Side-chain substitutions in a minibinder against an EthD domain protein

A proline set within a helix, its ring exposed beside valine and alanine side chains, is the most distinctive residue of this site. The target is a bacterial EthD domain-containing protein, and the binder is a helical minibinder of 66 residues. All structures and binding effects here are computed predictions, not laboratory measurements.

Target sequence: MTVYRLTVLYGHPKDPKAFDEYYETVHLPLARKMEGFTGWTIGKCEPLVAGDVPPYYMVVGLYAETRERIEEILATPAGQAAVADVPNFATGGAWFTYHEEKVEVPLTLG

Starting binder: QKEERARLFLQFFKIMRDIFARQGYSPELLRALDEIIDELPRHIDAGEFDAERFQALFEAAARKYQ

The binder starts with its first helix lying along the site. Its Arg5, Leu8 and Phe9 surround target Pro87, while its Phe12 meets target Val83 and Ala84 and its Ile15 meets target Phe96. Farther along, binder Ile19, Phe20, Arg22 and Gln23 face a target helix bearing Glu71, Glu72, Leu74 and Ala75. Each round modifies the template, meaning the best design so far.

Round 1 concerns binder isoleucine 19 to tyrosine and glutamine 23 to lysine: predicted binding worsens. In the template, Ile19 rests against target Glu71, Leu74 and Ala75, and Gln23 against target Glu72. The variant cannot be placed reliably. Lysine would seem to suit these glutamates, but any benefit may be outweighed by the bulk of tyrosine.

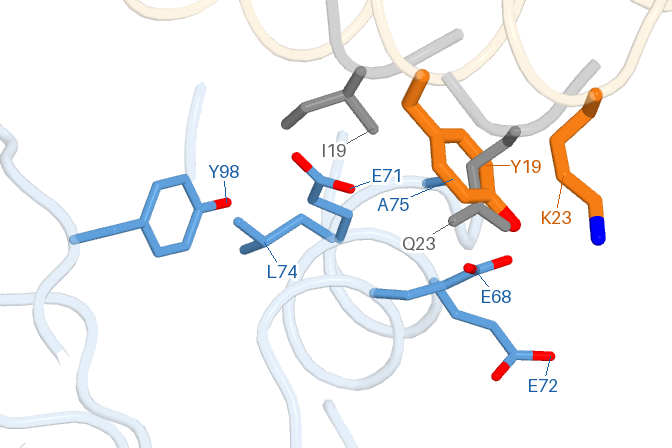
Isoleucine 19 to tyrosine and glutamine 23 to lysine, with old side chains gray, new ones orange, and target residues, including Glu71, Glu72 and Leu74, blue. Throughout, dashed lines are the polar contacts of just the one model drawn; the discussion ignores those that don't recur across predictions.

Carrying arginine 22 to asparagine and glutamine 23 to leucine, the round 2 binder is predicted to bind more strongly than the template. Arg22 forms salt bridges with target Glu68 and Glu71 but lies near the target's positive Arg67. Neutral Asn22 hydrogen-bonds to Glu71 instead. Leu23 lies against both target Glu71 and Glu72, plausibly covering the carbon stems of their side chains. Either substitution could be responsible, and both enter the template.

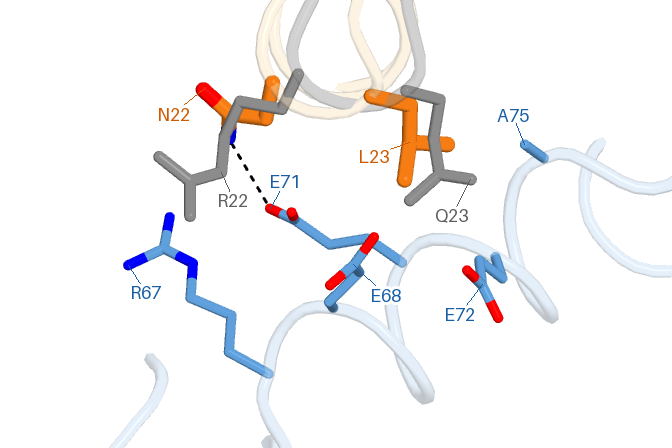
Arginine 22 to asparagine and glutamine 23 to leucine, beside target Arg67, Glu68, Glu71 and Glu72.

In round 3, I'd call binder phenylalanine 12 to isoleucine a big winner for predicted binding. In the current template, Phe12 spreads over target Val83, Val86, Pro87, Ala94 and Phe96. Ile12 keeps Val83, Pro87 and Phe96, while binder Leu8 trades target Gly93 for Val86. The smaller, branched side chain probably lets the helix settle better on this nonpolar patch, so fit seems to matter more than reach. Ile12 is kept.

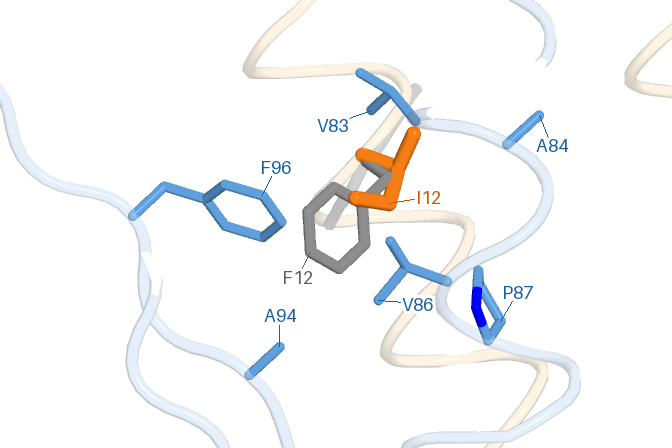
Phenylalanine 12 to isoleucine, among target Val83, Val86, Pro87 and Phe96.

Round 4 changes binder isoleucine 15 to glycine and glutamine 55 to aspartate. The computed outcome is a steep decline. Ile15 leans on target Phe96, whereas Gln55, in the third helix, only grazes target Ala84. No dependable complex emerges. Glycine removes a nonpolar contact and tends to loosen helices, making it the likelier cause.

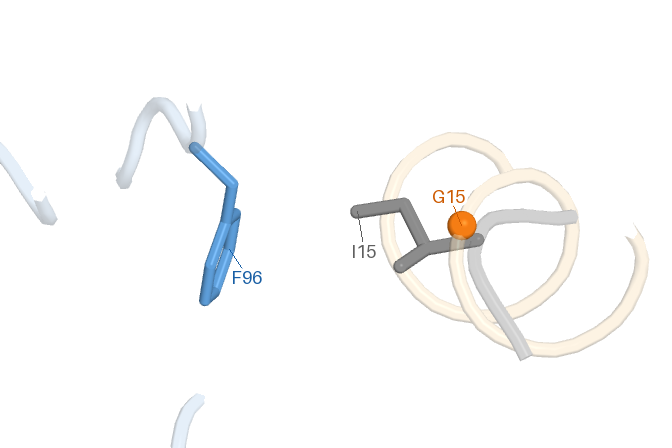
Isoleucine 15 to glycine near target Phe96, with the variant laid onto the template's pose.

The round 5 variant, glutamine 11 to aspartate with asparagine 22 to valine, is expected to bind far less tightly than the template. Binder Gln11 hydrogen-bonds to the backbone of target Ala94, and Asn22 to target Glu71. The variant's placement is uncertain, but neither new side chain normally donates a hydrogen bond, which may explain the loss.

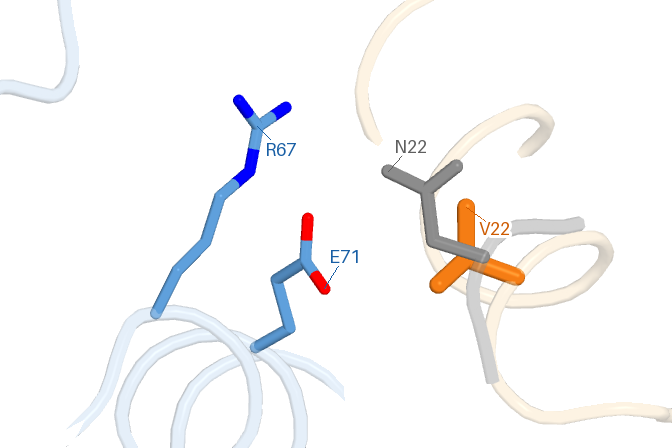
Asparagine 22 to valine, beside target Arg67 and Glu71.

For round 6 the substitution is binder leucine 8 to isoleucine: modelled binding worsens. Leu8 contacts target Val86 and Pro87. Ile8 keeps Pro87 but leaves Val86 for target Ala90 and Gly93, and binder Gln11 picks up target Phe96. The two side chains are isomers, so shape is the likely issue, with leucine's more distant branch fitting better here.

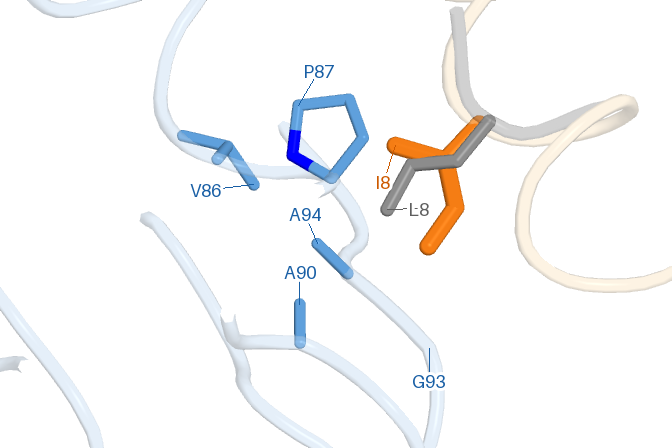
Leucine 8 to isoleucine, among target Val86, Pro87, Ala90 and Gly93.

With isoleucine 12 to phenylalanine and asparagine 22 to tyrosine, the round 7 binder forms a much weaker predicted interaction than the template. No trustworthy arrangement replaces the contacts of Ile12 with target Val83, Pro87 and Phe96, or of Asn22 with target Glu71. Reversing round 3 could account for this, leaving tyrosine's share unknown.

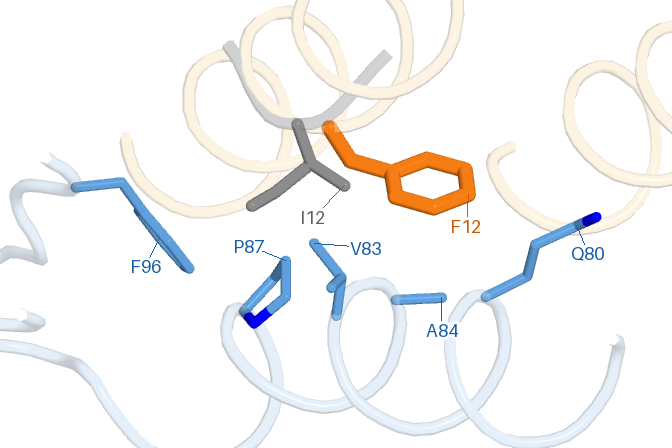
Isoleucine 12 to phenylalanine, near target Val83, Ala84, Pro87 and Phe96.

In round 8, I'd call binder arginine 5 to tyrosine with leucine 23 to alanine a heavy loser for predicted binding. Tyr5 gives up arginine's hydrogen bond to target Asn88, bonds to the backbone of target Pro87, and reaches target Ala90 and Thr91. Ala23 loses leucine's hold on target Glu71 and Glu72. The binder shifts, and its Ile19 and Asn22 no longer rest on Glu71. The new contacts apparently fail to compensate.

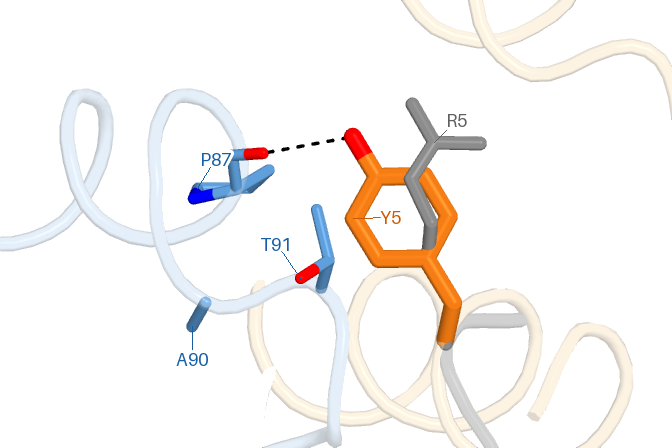
Arginine 5 to tyrosine near target Pro87, Ala90 and Thr91, with the old binder laid onto the new pose.

Round 9 changes binder leucine 23 to proline. The predicted outcome is a large decline. Leu23 covers target Glu71 and Glu72, while the variant has no well-defined position on the target. Proline lacks the backbone hydrogen that a helix uses for bonding, so it probably distorts this end of the first helix.

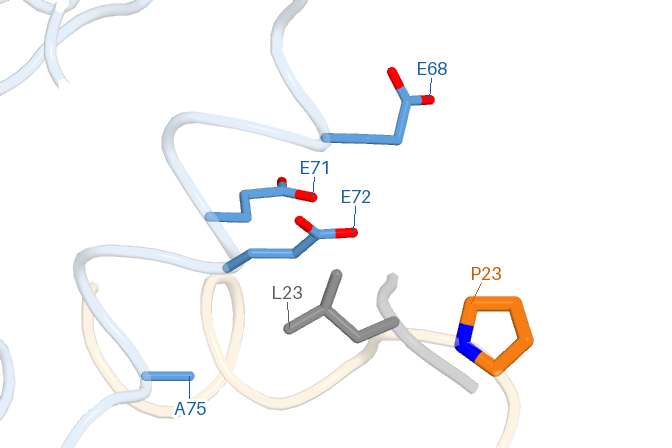
Leucine 23 to proline, beside target Glu71, Glu72 and Ala75.

The round 10 variant, glutamine 1 to leucine, arginine 5 to lysine and leucine 23 to phenylalanine, is expected to bind much less tightly. In the template, Gln1 brushes target Lys14, Arg5 engages target Pro87 and Asn88, and Leu23 sits on target Glu71 and Glu72. The new contacts are too uncertain to assign blame, although lysine keeps arginine's charge without its flat hydrogen-bonding group.

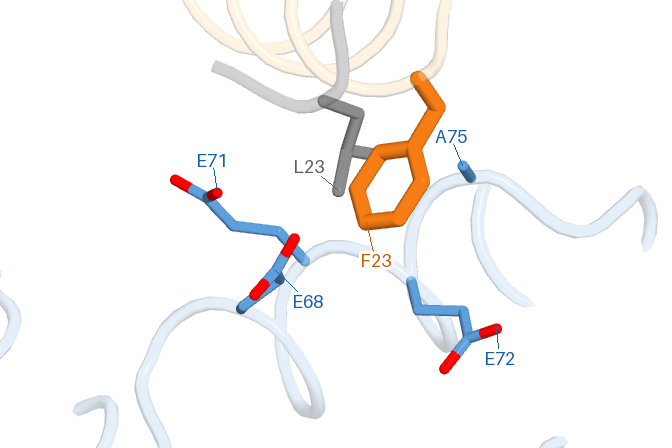
Leucine 23 to phenylalanine, beside target Glu68, Glu71 and Glu72.

Round 11 concerns binder phenylalanine 9 to serine, leucine 23 to asparagine and tyrosine 25 to phenylalanine: computed binding worsens sharply. Ser9 retains little of phenylalanine's contact with target Pro87. Asn23 leaves target Glu72 and bonds to the backbone of target Glu71. Binder Ile19, Asn23 and loop residue Phe25 gather on target Ala75, while binder Gln11 loses its bond to target Ala94. Losing leucine's nonpolar cover is one plausible cause.

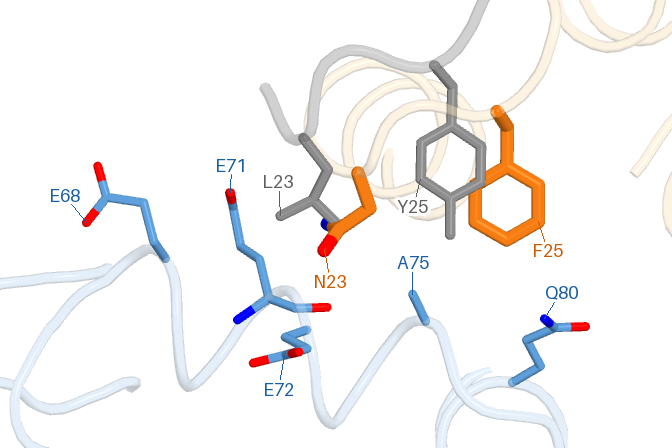
Leucine 23 to asparagine and tyrosine 25 to phenylalanine, near target Glu71, Glu72 and Ala75.

Carrying leucine 8 to isoleucine and isoleucine 12 to tyrosine, the round 12 binder has a far weaker modelled interaction than the template. Ile8 again leaves target Val86. Tyr12 touches target Val83 and Ala84 but loses Pro87 and Phe96, and binder Arg5 also comes off Pro87. Ile8 is already unfavorable alone, and tyrosine, like phenylalanine, seems too bulky at position 12.

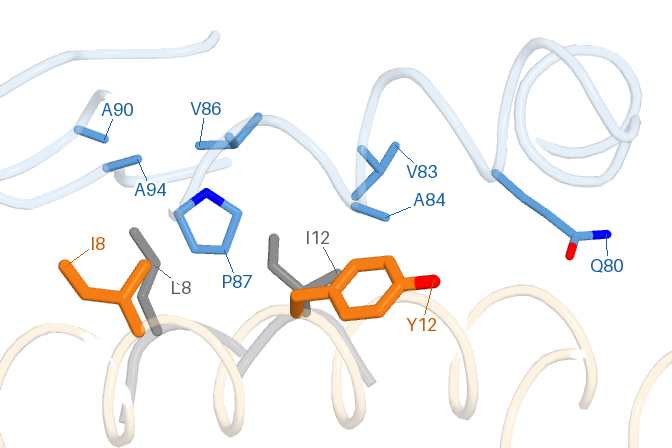
Leucine 8 to isoleucine and isoleucine 12 to tyrosine, among target Val83, Ala84, Val86 and Pro87.

In round 13, I'd call binder asparagine 22 to histidine roughly neutral for predicted binding. His22 lies against target Glu71 and hydrogen-bonds to it, as asparagine does, suggesting that one donor can replace another. Binder Gln11 loses its bond to target Ala94 at no evident cost. The template keeps Asn22.

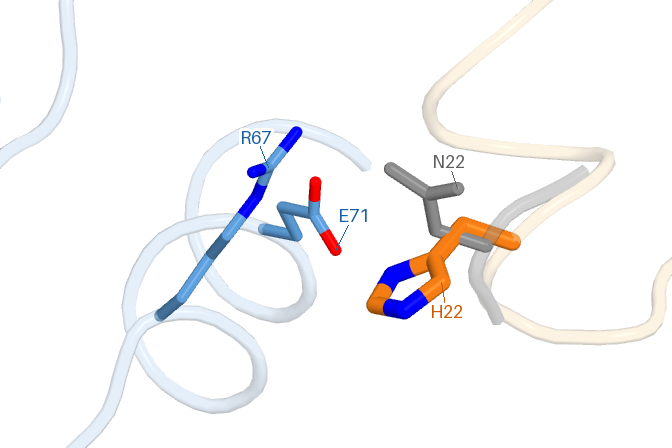
Asparagine 22 to histidine, beside target Arg67 and Glu71.

Round 14 changes binder glutamate 4 to glutamine, isoleucine 12 to phenylalanine and isoleucine 19 to asparagine. Predicted binding falls steeply. The variant finds no convincing placement. Gln4 cannot keep the salt bridge to target Lys14, Phe12 returns a ring to the patch around target Val83, and Asn19 makes the partner of target Glu71 and Leu74 polar. Each could contribute.

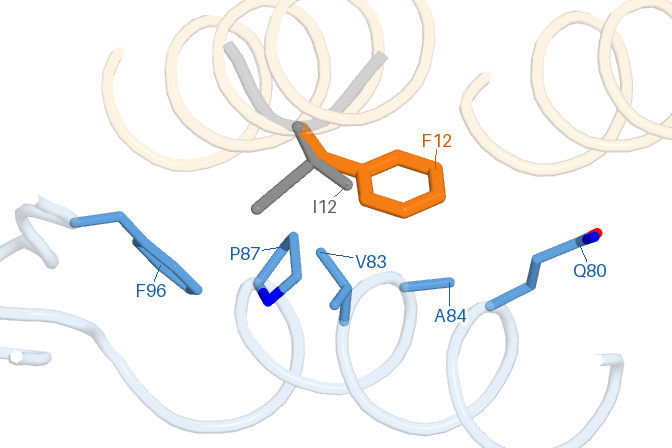
Isoleucine 12 to phenylalanine, near target Gln80, Val83, Pro87 and Phe96.

The round 15 variant, phenylalanine 9 to glutamine with isoleucine 15 to methionine, is expected to bind more tightly than the template. Binder Met15 keeps target Phe96 and also reaches target Val83, while binder Ile12 trades Phe96 for target Val86. Gln9 only skims target Pro87, so the ring it replaces appears dispensable. Methionine's flexible length is the likelier source of the gain, though it is not tested alone. Both substitutions are kept.

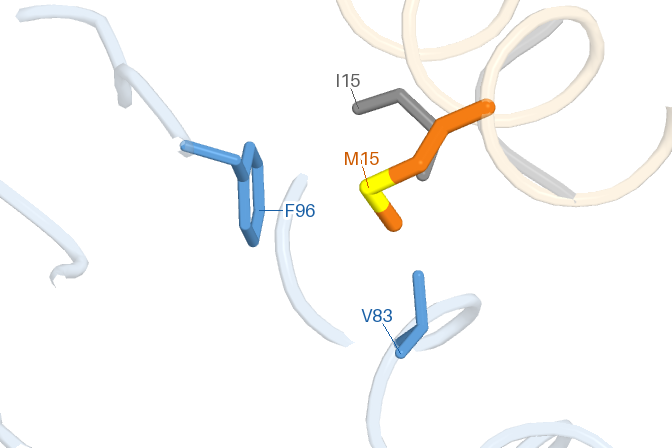
Isoleucine 15 to methionine, beside target Val83 and Phe96.

For round 16 the substitutions are binder arginine 5 to alanine and methionine 15 to glutamine: predicted binding worsens greatly. The bound arrangement is unresolved. Alanine is presumably too short to replace arginine at target Pro87 and Asn88, and glutamine, though similar to methionine in length, offers a polar amide to nonpolar target Val83 and Phe96.

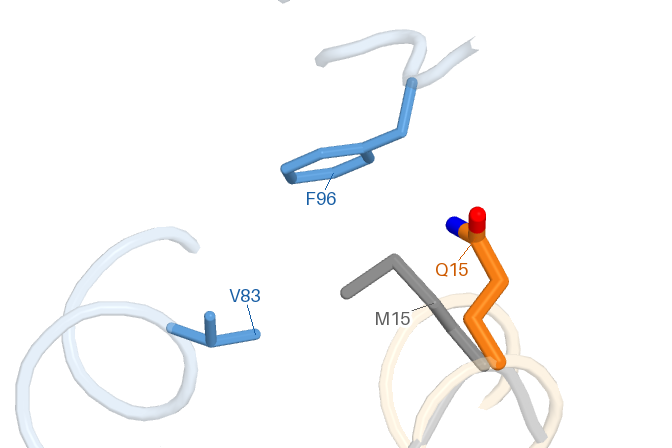
Methionine 15 to glutamine near target Val83 and Phe96, with the variant laid onto the template's pose.

With glutamate 4 to leucine, leucine 23 to tyrosine and tyrosine 25 to phenylalanine, the round 17 binder forms a much weaker computed interaction. Leu4 exchanges the salt bridge with target Lys14 for contact with target Thr91 and Gly92. Tyr23 keeps leucine's partners and bonds to the backbone of target Glu68, and Phe25 settles on target Ala75. However, binder Asn22 separates from target Glu71. The lost polar pairings may outweigh the added contacts.

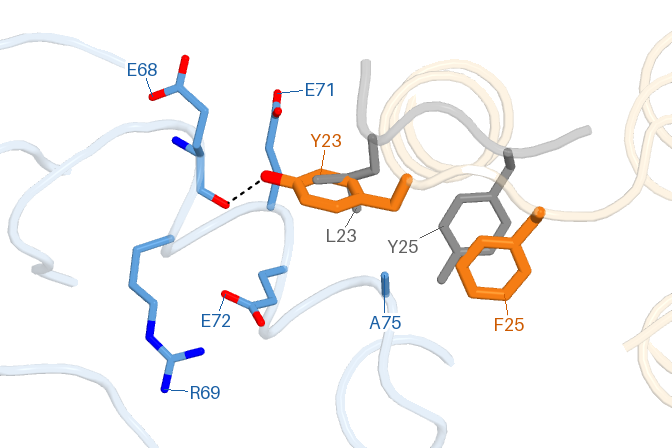
Leucine 23 to tyrosine and tyrosine 25 to phenylalanine, near target Glu68, Glu71, Glu72 and Ala75.

In round 18, I'd call binder asparagine 22 to arginine, leucine 40 to alanine and alanine 62 to valine a winning set for predicted binding. Arg22 turns the hydrogen bond with target Glu71 into a salt bridge, despite nearby target Arg67. Binder position 40, in the second helix, stays off the target, and position 62, in the third, still only grazes target Gln80. The salt bridge may explain the gain, which would point to Leu23 as the useful part of round 2, but effects within the binder remain possible. All three are kept.

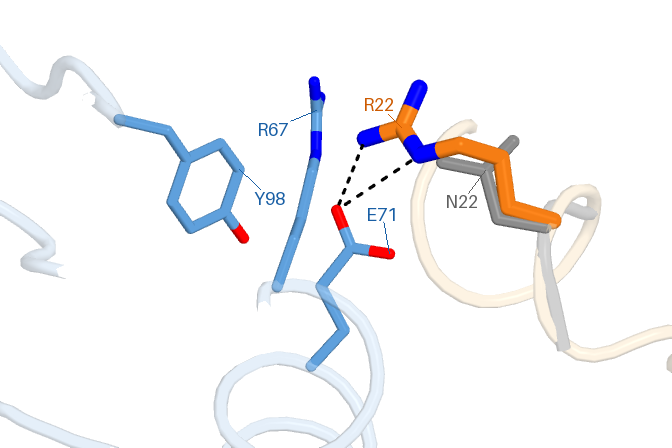
Asparagine 22 to arginine, beside target Arg67, Glu71 and Tyr98.

Round 19 changes binder phenylalanine 20 to leucine, arginine 22 to isoleucine and tyrosine 25 to tryptophan. The modelled outcome is a large decline. The binder docks differently, with Ile22 on target Leu74, Val83 and Phe96 and the salt bridge to target Glu71 gone. Leu20 loses phenylalanine's contacts with target Ala75 and Gln80, and Trp25 finds no lasting partner. A nonpolar residue at 22 may draw the helix out of register.

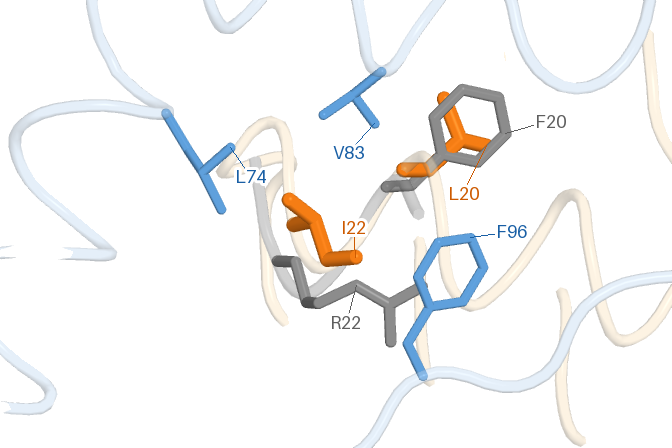
Arginine 22 to isoleucine and phenylalanine 20 to leucine, with target Leu74, Val83 and Phe96 and the old binder laid onto the new pose.

The best design overall comes from round 18. Its interface is confidently modelled, and it is predicted to bind far better than the starting binder. It carries the new residues Gln9, Ile12, Met15, Leu23, Ala40 and Val62, with the original Arg22 restored.

Final binder: QKEERARLQLQIFKMMRDIFARLGYSPELLRALDEIIDEAPRHIDAGEFDAERFQALFEAAVRKYQ

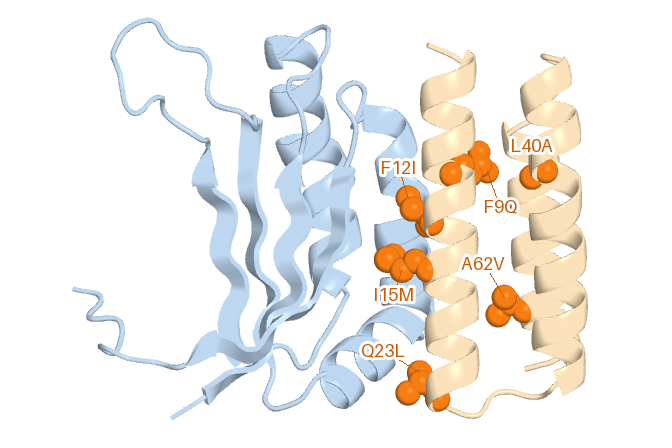
The final complex, with the target pale blue, the binder pale orange, and side chains that differ from the start as orange spheres.

The predictions favor a helix with a closely fitted nonpolar face over target Val83, Val86, Pro87 and Phe96. Single substitutions support leucine at binder position 8 and isoleucine at 12, and a paired one supports methionine at 15. Farther along, the favored designs keep Ile19 on target Glu71 and Leu74, Phe20 on target Ala75 and Gln80, and Leu23 on target Glu71 and Glu72. Polar pairs flank this face: binder Glu4 with target Lys14, binder Arg5 with target Asn88, and arginine or a compact hydrogen-bond donor at binder position 22 with target Glu71.

The predictions disfavor aromatic rings at binder position 12, isoleucine at 8 and proline at 23. Less certainly, because the substitutions come in groups, they disfavor glycine or polar residues at 15 and 19, nonpolar residues at 22, and small or aromatic replacements for Leu23.